The target is large ribosomal subunit protein bL28 from Ehrlichia chaffeensis.

Target sequence: MSRVCDITGQGKSFGNKVSHSNRKTKRAYLVNLHNVTLVSDILNRKFKFKVSSRTLRTVNYKGGLDLYLLNTSSRKLTDKAQKIKKLVKNAVAKGVKVSL

Starting minibinder sequence: SRAEEAALAERDLRRLERLARRFEEAAERGEVTDEMIRRFHGLLMRVLVRMIRAGAPEEAIERAGRRFGRVRERVLRRAARQ

In silico complex, binder last:
């Protein structure tokens, strides 16, 4: 059962990266994940995520969920986060008012 | 129209470049405020919104975000030092 950040997938790279040496994956680390609610002002919706403190700080640091998603490569996002990013982009393209 | 949105995005991009320079100068003097950060994020969002509406390629939108994300990182790192 994988414990990874709902937005970035962070949390499994440490254990999986050492499997090629004779070092065992027993050194795998569990990432502390927090249940948070993040708001999309563009979608006027709240989304529940299980995310690391690092990811939460990054989202806040980048100016909120909408700006974070638009500025982050889809390749760095989970499927859940990519779906929300697409919803945000589509709403913007359809002319939804953007509150600043 | 897409052409109008592209022109506005370019205008706002140049405004964002000027704001970014002022933001970095304020950081050097320890004068960064939460209001300045909010204004920076707001203008960046407006640029990205206009790029999307103009049909800009995804890579271009992400590149703009990375460019100005680095500005913010420098500013906030400097503010942490005072």
């Amino acid at each position: 059962m994988s414990r990874v950040c709902d937005i970035t997938g962070q949390g499994k790279s440490f254990g999986n990266k050492v499997s090629h040496s004779n070092r065992k994956t027993k050194r795998a680390y569990l990432v502390n994940l927090h249940n948070v609610t993040l708001v999309s002002d563009i979608l006027n919706r709240k989304f529940k995520f299980k995310v690391s403190s690092r990811t939460l700080r990054t989202v806040n640091y980048k100016g909120g969920l909408d700006l974070y998603l638009l500025n982050t490569s889809s390749r760095k996002l989970t499927d859940k986060a990519q779906k929300i990013k697409k919803l945000v982009k589509n709403a913007v393209a359809k002319g939804v008012k953007v509150s600043l | 129209s897409r052409a109008e949105e592209a022109a506005l995005a370019e205008r706002d991009l140049r405004r964002l470049e000027r704001l970014a320079r002022r933001f970095e100068e304020a950081a050097e003097r320890g004068e960064v405020t939460d209001e300045m950060i909010r204004r920076f994020h707001g203008l960046l969002m407006r640029v990205l919104v206009r790029m999307i509406r103009a049909g800009a390629p995804e890579e271009a939108i992400e590149r703009a975000g990375r460019r100005f994300g680095r500005v913010r990182e420098r500013v906030l790192r400097r503010a942490a030092r005072q």

All structures here were modeled, so every effect on binding is a prediction and not a measurement.

## Mutant 1: positions 42 and 62

With p.Gly42Ala and p.Glu62Gln, the starting design became a poorer predicted binder. Glu62, in binder helix 3, had formed a salt bridge with target Lys85; neutral Gln62 lay against target Asn71, Thr72 and Ser73 without it. In helix 2, Ala42 found no lasting partner, and binder Leu44 left target Leu67. The two mutations' effects could not be separated, and the starting design remained the current lead.

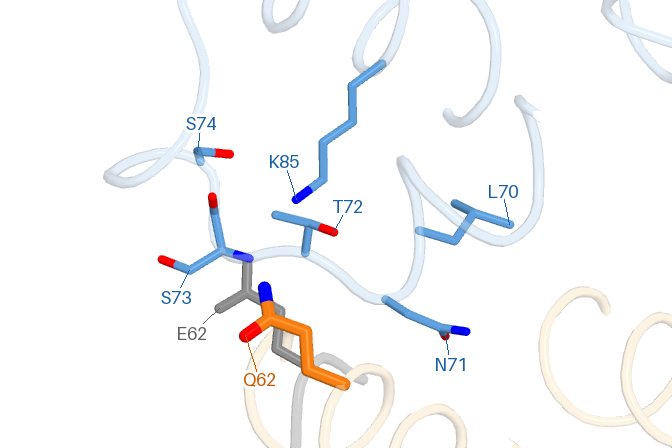
Binder p.Glu62Gln near target Asn71, Ser73 and Lys85, with the old side chain gray, the new one orange and target residues blue. Dashes in these pictures mark polar contacts in a single prediction; a bond that most other predictions lack is treated as absent in the text.

## Mutant 2: positions 52 and 65

The pair p.Ile52Val and p.Gly65Ser was predicted to destabilize the complex severely and was dropped. Binder Ile52 had rested on a nonpolar target patch of Leu70, Val92 and Ala93, while binder Gly65 only grazed target Asn71. No reliable binding arrangement emerged, so the contacts could not reveal which mutation mattered.

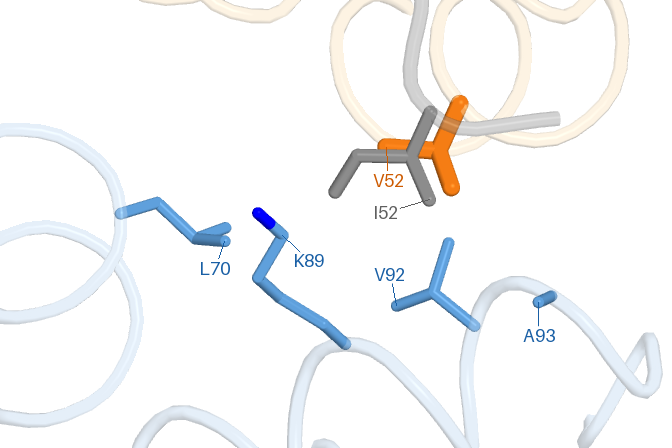
Binder p.Ile52Val with target Leu70, Lys89, Val92 and Ala93.

## Mutant 3: positions 58 and 62

After p.Glu58Trp and p.Glu62His, predicted binding was greatly reduced. In the current lead, which was retained, both glutamates paired with target Lys85, and Glu58 also reached target Lys89. Removing both negative charges beside these lysines may have been costly, but the mutant could not be placed with confidence.

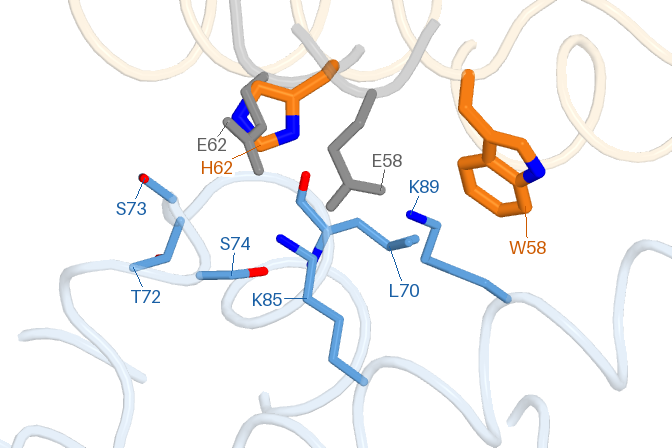
Binder p.Glu58Trp and p.Glu62His with target Ser73, Lys85 and Lys89.

## Mutant 4: positions 41 and 62

Combining p.His41Tyr with p.Glu62Gln was expected to hurt binding, and the pair was set aside. In binder helix 2, Tyr41 preserved histidine's hydrogen bond to the backbone of target Tyr61. Binder Gln62 exchanged the salt bridge for hydrogen bonds to the target backbone at Leu70, Thr72 and Ser73, while binder Met45 lost target Leu70. The new bonds apparently did not offset the losses.

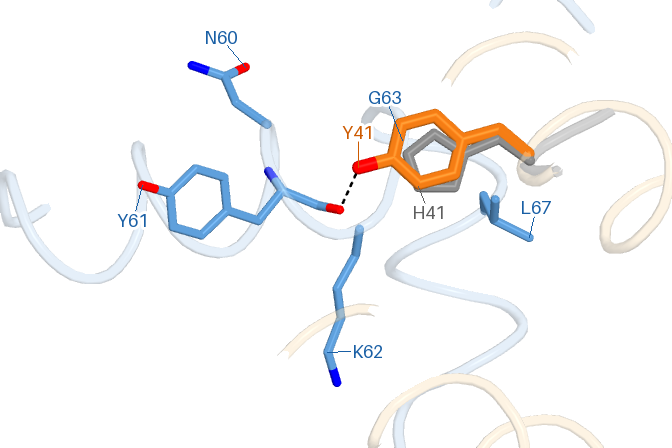
Binder p.His41Tyr with target Tyr61, Lys62, Gly63 and Leu67.

## Mutant 5: positions 41 and 49

The mutant carrying p.His41Tyr and p.Val49Ala was a poorer predicted binder than the current lead and did not replace it. The binder shifted, leaving its Tyr41 with only target Leu67 and its smaller Ala49 with target Val92 but no longer Val98. Binder Ile52 also lost target Leu70. Fresh contacts with target Val96 and Leu100 seemed insufficient compensation.

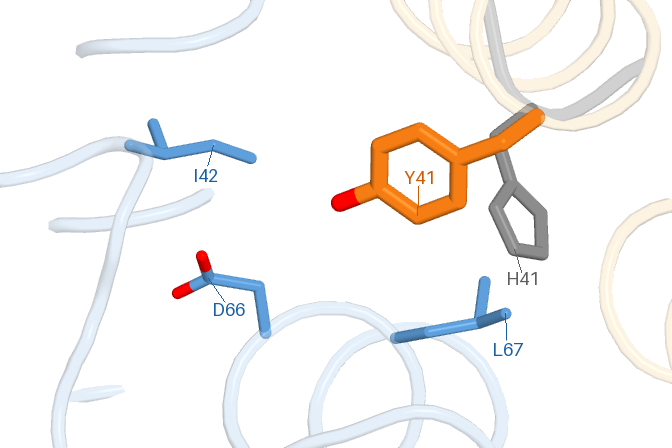
Binder p.His41Tyr near target Ile42, Asp66 and Leu67, with the old binder superimposed on the new pose.

## Mutant 6: positions 3, 45, 69 and 73

Together, p.Ala3Glu, p.Met45Leu, p.Gly69Leu and p.Glu73His reduced predicted binding, so the set was discarded. Binder Glu3 stayed outside the interface, while binder Leu69 and His73 engaged target Tyr61 and Lys62. Branched Leu45 reached target Val98 but lacked the flexible methionine's contacts with target Ile42, Asp66 and Leu70, and binder Arg53 lost its hydrogen bonds to the target backbone. Losses along helix 2 may have outweighed gains along helix 3.

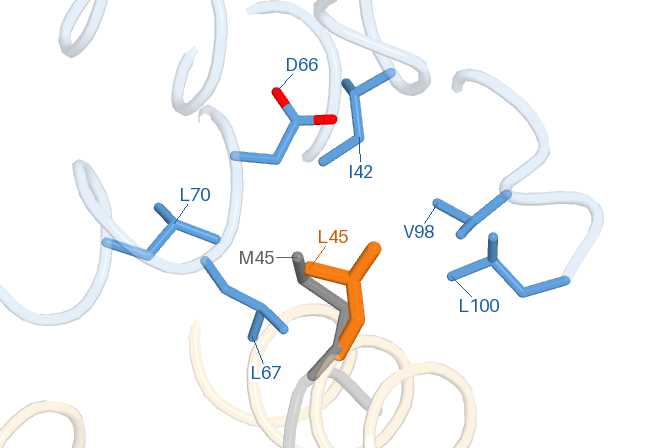
Binder p.Met45Leu with target Ile42, Leu67, Leu70, Val98 and Leu100.

## Mutant 7: positions 52 and 58

The mutations p.Ile52Val and p.Glu58Asp left predicted binding essentially unchanged, and the current lead stood. Each removed one carbon: binder Val52 retained only target Val92, and binder Asp58 paired with target Lys89 but not Lys85. Gains elsewhere, including a hydrogen bond from binder His41 to the backbone of target Gly63, possibly balanced the shorter reach.

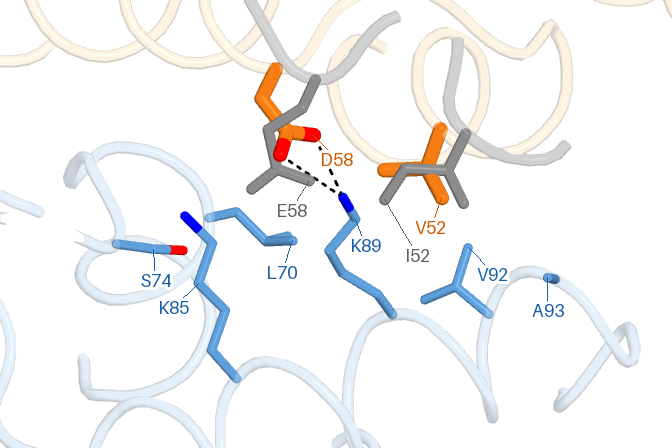
Binder p.Ile52Val and p.Glu58Asp with target Lys85, Lys89, Val92 and Ala93.

## Mutant 8: positions 41 and 65

Introducing p.His41Tyr and p.Gly65Val gave a far poorer predicted binder, which was not kept. Both added bulk, one where binder His41 had met target residues 61 to 63 and Leu67, the other beside target Asn71. The resulting model was too uncertain for its contacts to explain the decline.

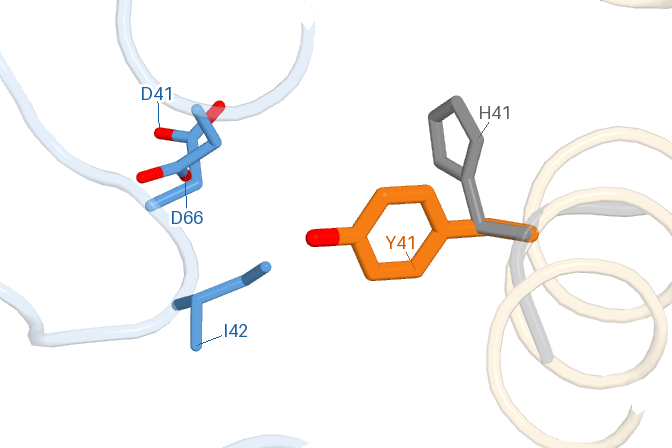
Binder p.His41Tyr near target Asp41, Ile42 and Asp66, with the old binder overlaid on the new pose.

## Mutant 9: positions 41 and 69

The combination of p.His41Tyr and p.Gly69Leu was predicted to stabilize the complex slightly and became the current lead. Binder Tyr41 reproduced histidine's contacts, including the backbone hydrogen bond. In helix 3, where Gly69 had lacked a steady partner, leucine reached target Lys62 and Asn71. Binder Arg72 also no longer lay beside target Lys62. Added packing and less repulsion between positive charges plausibly contributed, although neither mutation was tested alone.

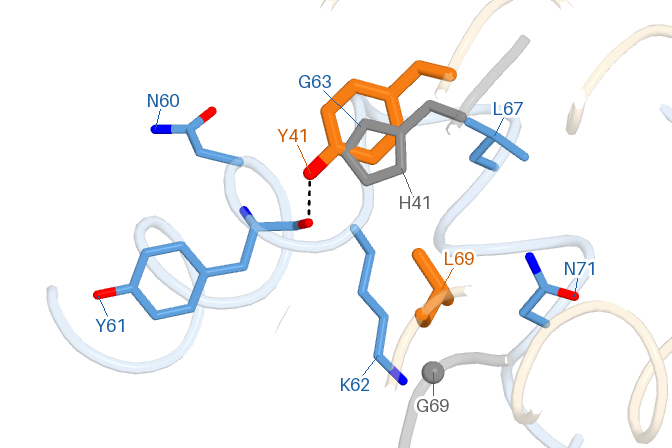
Binder p.His41Tyr and p.Gly69Leu with target Tyr61, Lys62, Leu67 and Asn71.

## Mutant 10: positions 7 and 79

When p.Ala7Arg and p.Ala79Arg were added, predicted binding was reduced, and both alanines were retained. These sites, in binder helices 1 and 3, made no persistent target contact before or after. Binder Met45 gained target Val98 and binder Arg53 lost its packing against target Val92, but these small changes offered no clear explanation.

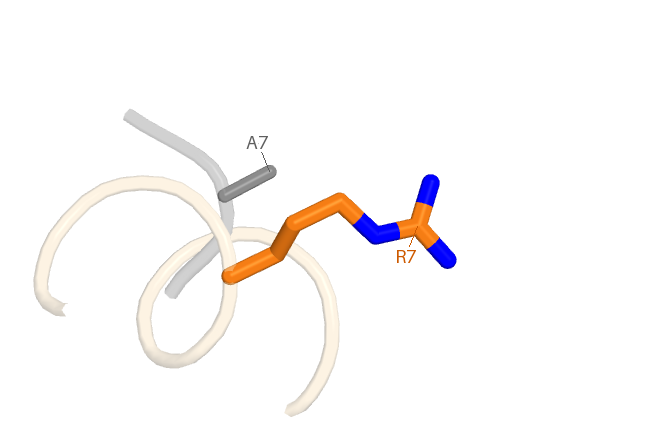
Binder p.Ala7Arg, with no target residue near enough to be drawn.

## Mutant 11: positions 53 and 76

The mutations p.Arg53Tyr and p.Leu76Trp were expected to hurt binding greatly and were rejected. Binder Arg53 had donated hydrogen bonds to the target backbone at Val92 and Val96, whereas binder Leu76 merely brushed target Tyr61. Tyrosine lacks arginine's flexible reach and multiple donors, a possible cause, but without a dependable model the bulky tryptophan could not be excluded.

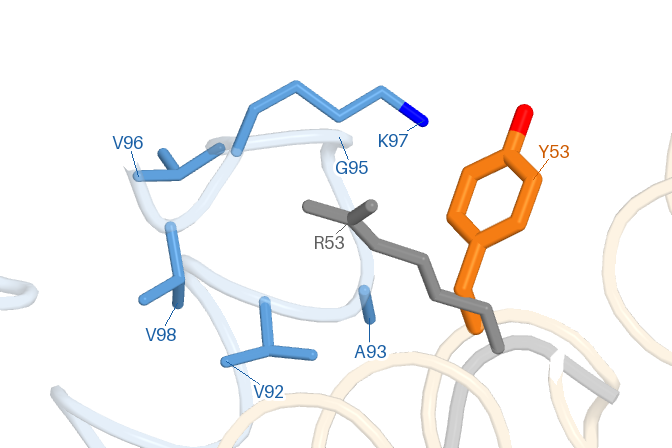
Binder p.Arg53Tyr with target Val92, Ala93, Val96 and Val98.

## Mutant 12: positions 49, 62, 65 and 73

With p.Val49Ala, p.Glu62Gln, p.Gly65Val and p.Glu73His, predicted binding was greatly improved, and all four entered the current lead. The binder settled into a shifted position. Along its helix 3, Gln62 gave up the salt bridge and hydrogen-bonded to target Ser73, Val65 supplied nonpolar surface against target Leu67 and Asn71, and previously unengaged His73 met target Tyr61. Along helix 2, Ala49 kept target Val92, Arg53 bonded to the backbone of target Ala93, and Tyr41 released target residues 61 to 63.

Each mutation had already appeared in a poorer predicted binder, so their value apparently depended on context. A smaller residue 49 may have accommodated the shift while helix 3, already carrying Leu69, took on more of the interface.

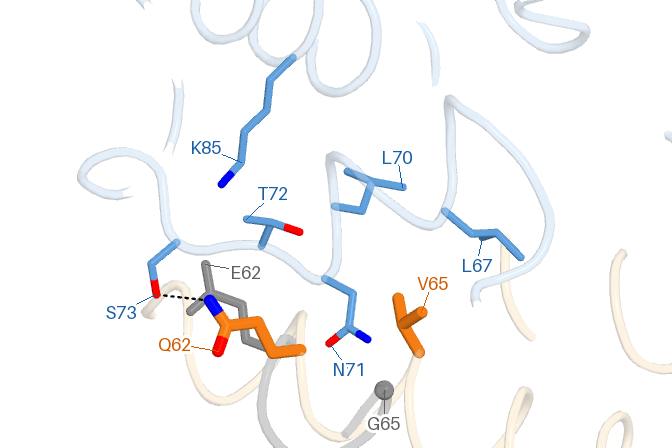
Binder p.Glu62Gln and p.Gly65Val with target Leu67, Asn71, Ser73 and Lys85.

## Mutant 13: positions 58 and 72

The pair p.Glu58Trp and p.Arg72Gln was predicted to destabilize the complex, leaving the current lead in place. Binder Glu58 had provided a hydrogen bond to target Ser74 and a salt bridge to target Lys85. Tryptophan instead lay across target residues 71 to 73, and binder Gln62 and Arg66 lost their hydrogen bonds there. Binder residue 72 was marginal in both forms, so disruption of this polar network seemed the likelier cause.

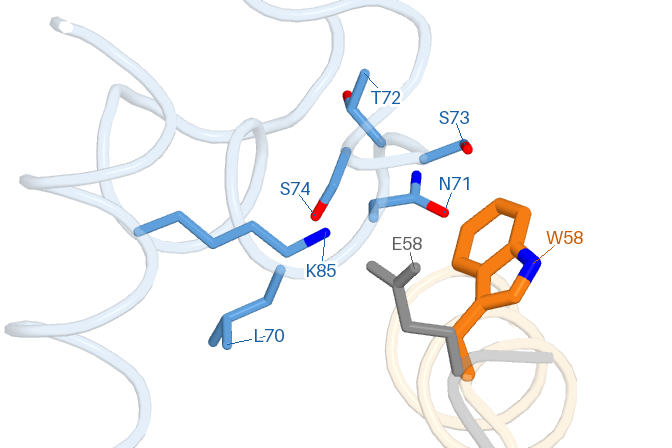
Binder p.Glu58Trp with target Asn71, Ser73, Ser74 and Lys85.

## Mutant 14: positions 22 and 37

Adding p.Arg22Glu and p.Ile37Met was expected to help binding slightly, and this mutant became the current lead. Neither site, in binder helices 1 and 2, touched the target consistently with either side chain. Binder Tyr41 lost target Val98, which did not account for the gain.

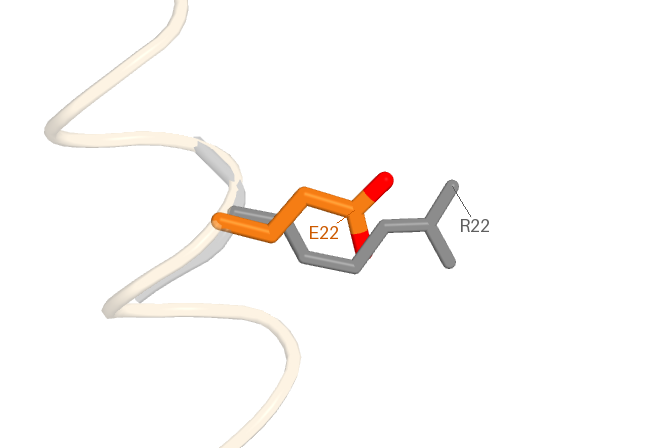
Binder p.Arg22Glu, with no target residue within drawing range.

## Mutant 15: positions 42 and 69

After p.Gly42Ala and p.Leu69Asn, predicted binding was about the same, and neither was carried forward. Binder Ala42 rested on target Val98, which glycine had only skimmed. Binder Asn69 kept leucine's contact with target Lys62 and added a hydrogen bond to its backbone, while binder Arg38 bonded to the backbone of target Leu100. These bonds may only have repaid the cost of stripping water from polar groups.

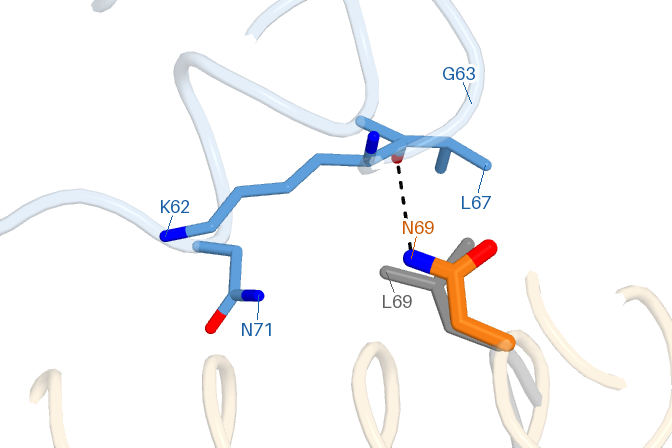
Binder p.Leu69Asn with target Lys62, Gly63, Leu67 and Asn71.

## The resulting design

Mutant 14 was the best overall, a far better predicted binder than the starting design. It carried p.Arg22Glu, p.Ile37Met, p.His41Tyr, p.Val49Ala, p.Glu62Gln, p.Gly65Val, p.Gly69Leu and p.Glu73His, and its interface was modeled with confidence.

Final sequence: SRAEEAALAERDLRRLERLAREFEEAAERGEVTDEMMRRFYGLLMRVLARMIRAGAPEEAIQRAVRRFLRVRHRVLRRAARQ

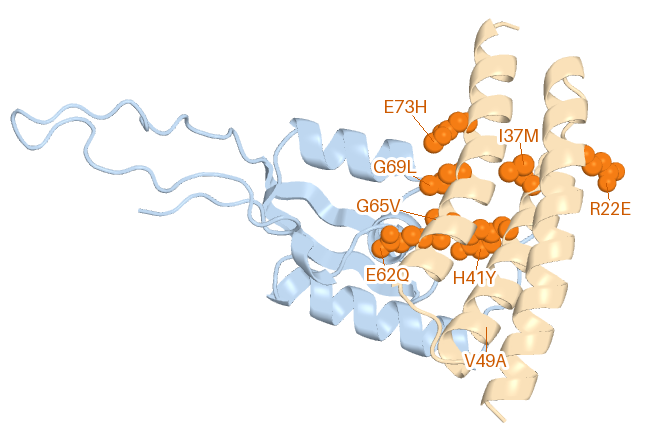
The final complex, with the target pale blue, the binder pale orange and side chains that differ from the start as orange spheres.

The predictions favored nonpolar side chains over two target patches. Binder Tyr41, Val65 and Phe68 gathered around target Leu67, while binder Met45, a small Ala49 and Ile52 covered the region of target Val92, Ala93 and Val96. Binder position 69 accepted leucine or, alongside Ala42, asparagine against target Lys62.

Around these patches, the favored binder residues were polar: an acid at 58 for target Lys85 and Ser74, glutamine at 62 for target Ser73, arginine at 66 for target Asn71, and arginine at 53 and histidine at 73 for the target backbone at Ala93 and Tyr61, respectively.

The predictions argued against large aromatics at binder positions 53 and 58, and against removing both acids at 58 and 62, although all such evidence came from multiple mutations. They favored Ala49, Gln62, Val65 and His73 as a set, on a binder already bearing Tyr41 and Leu69, and gave no support for adopting them piecemeal.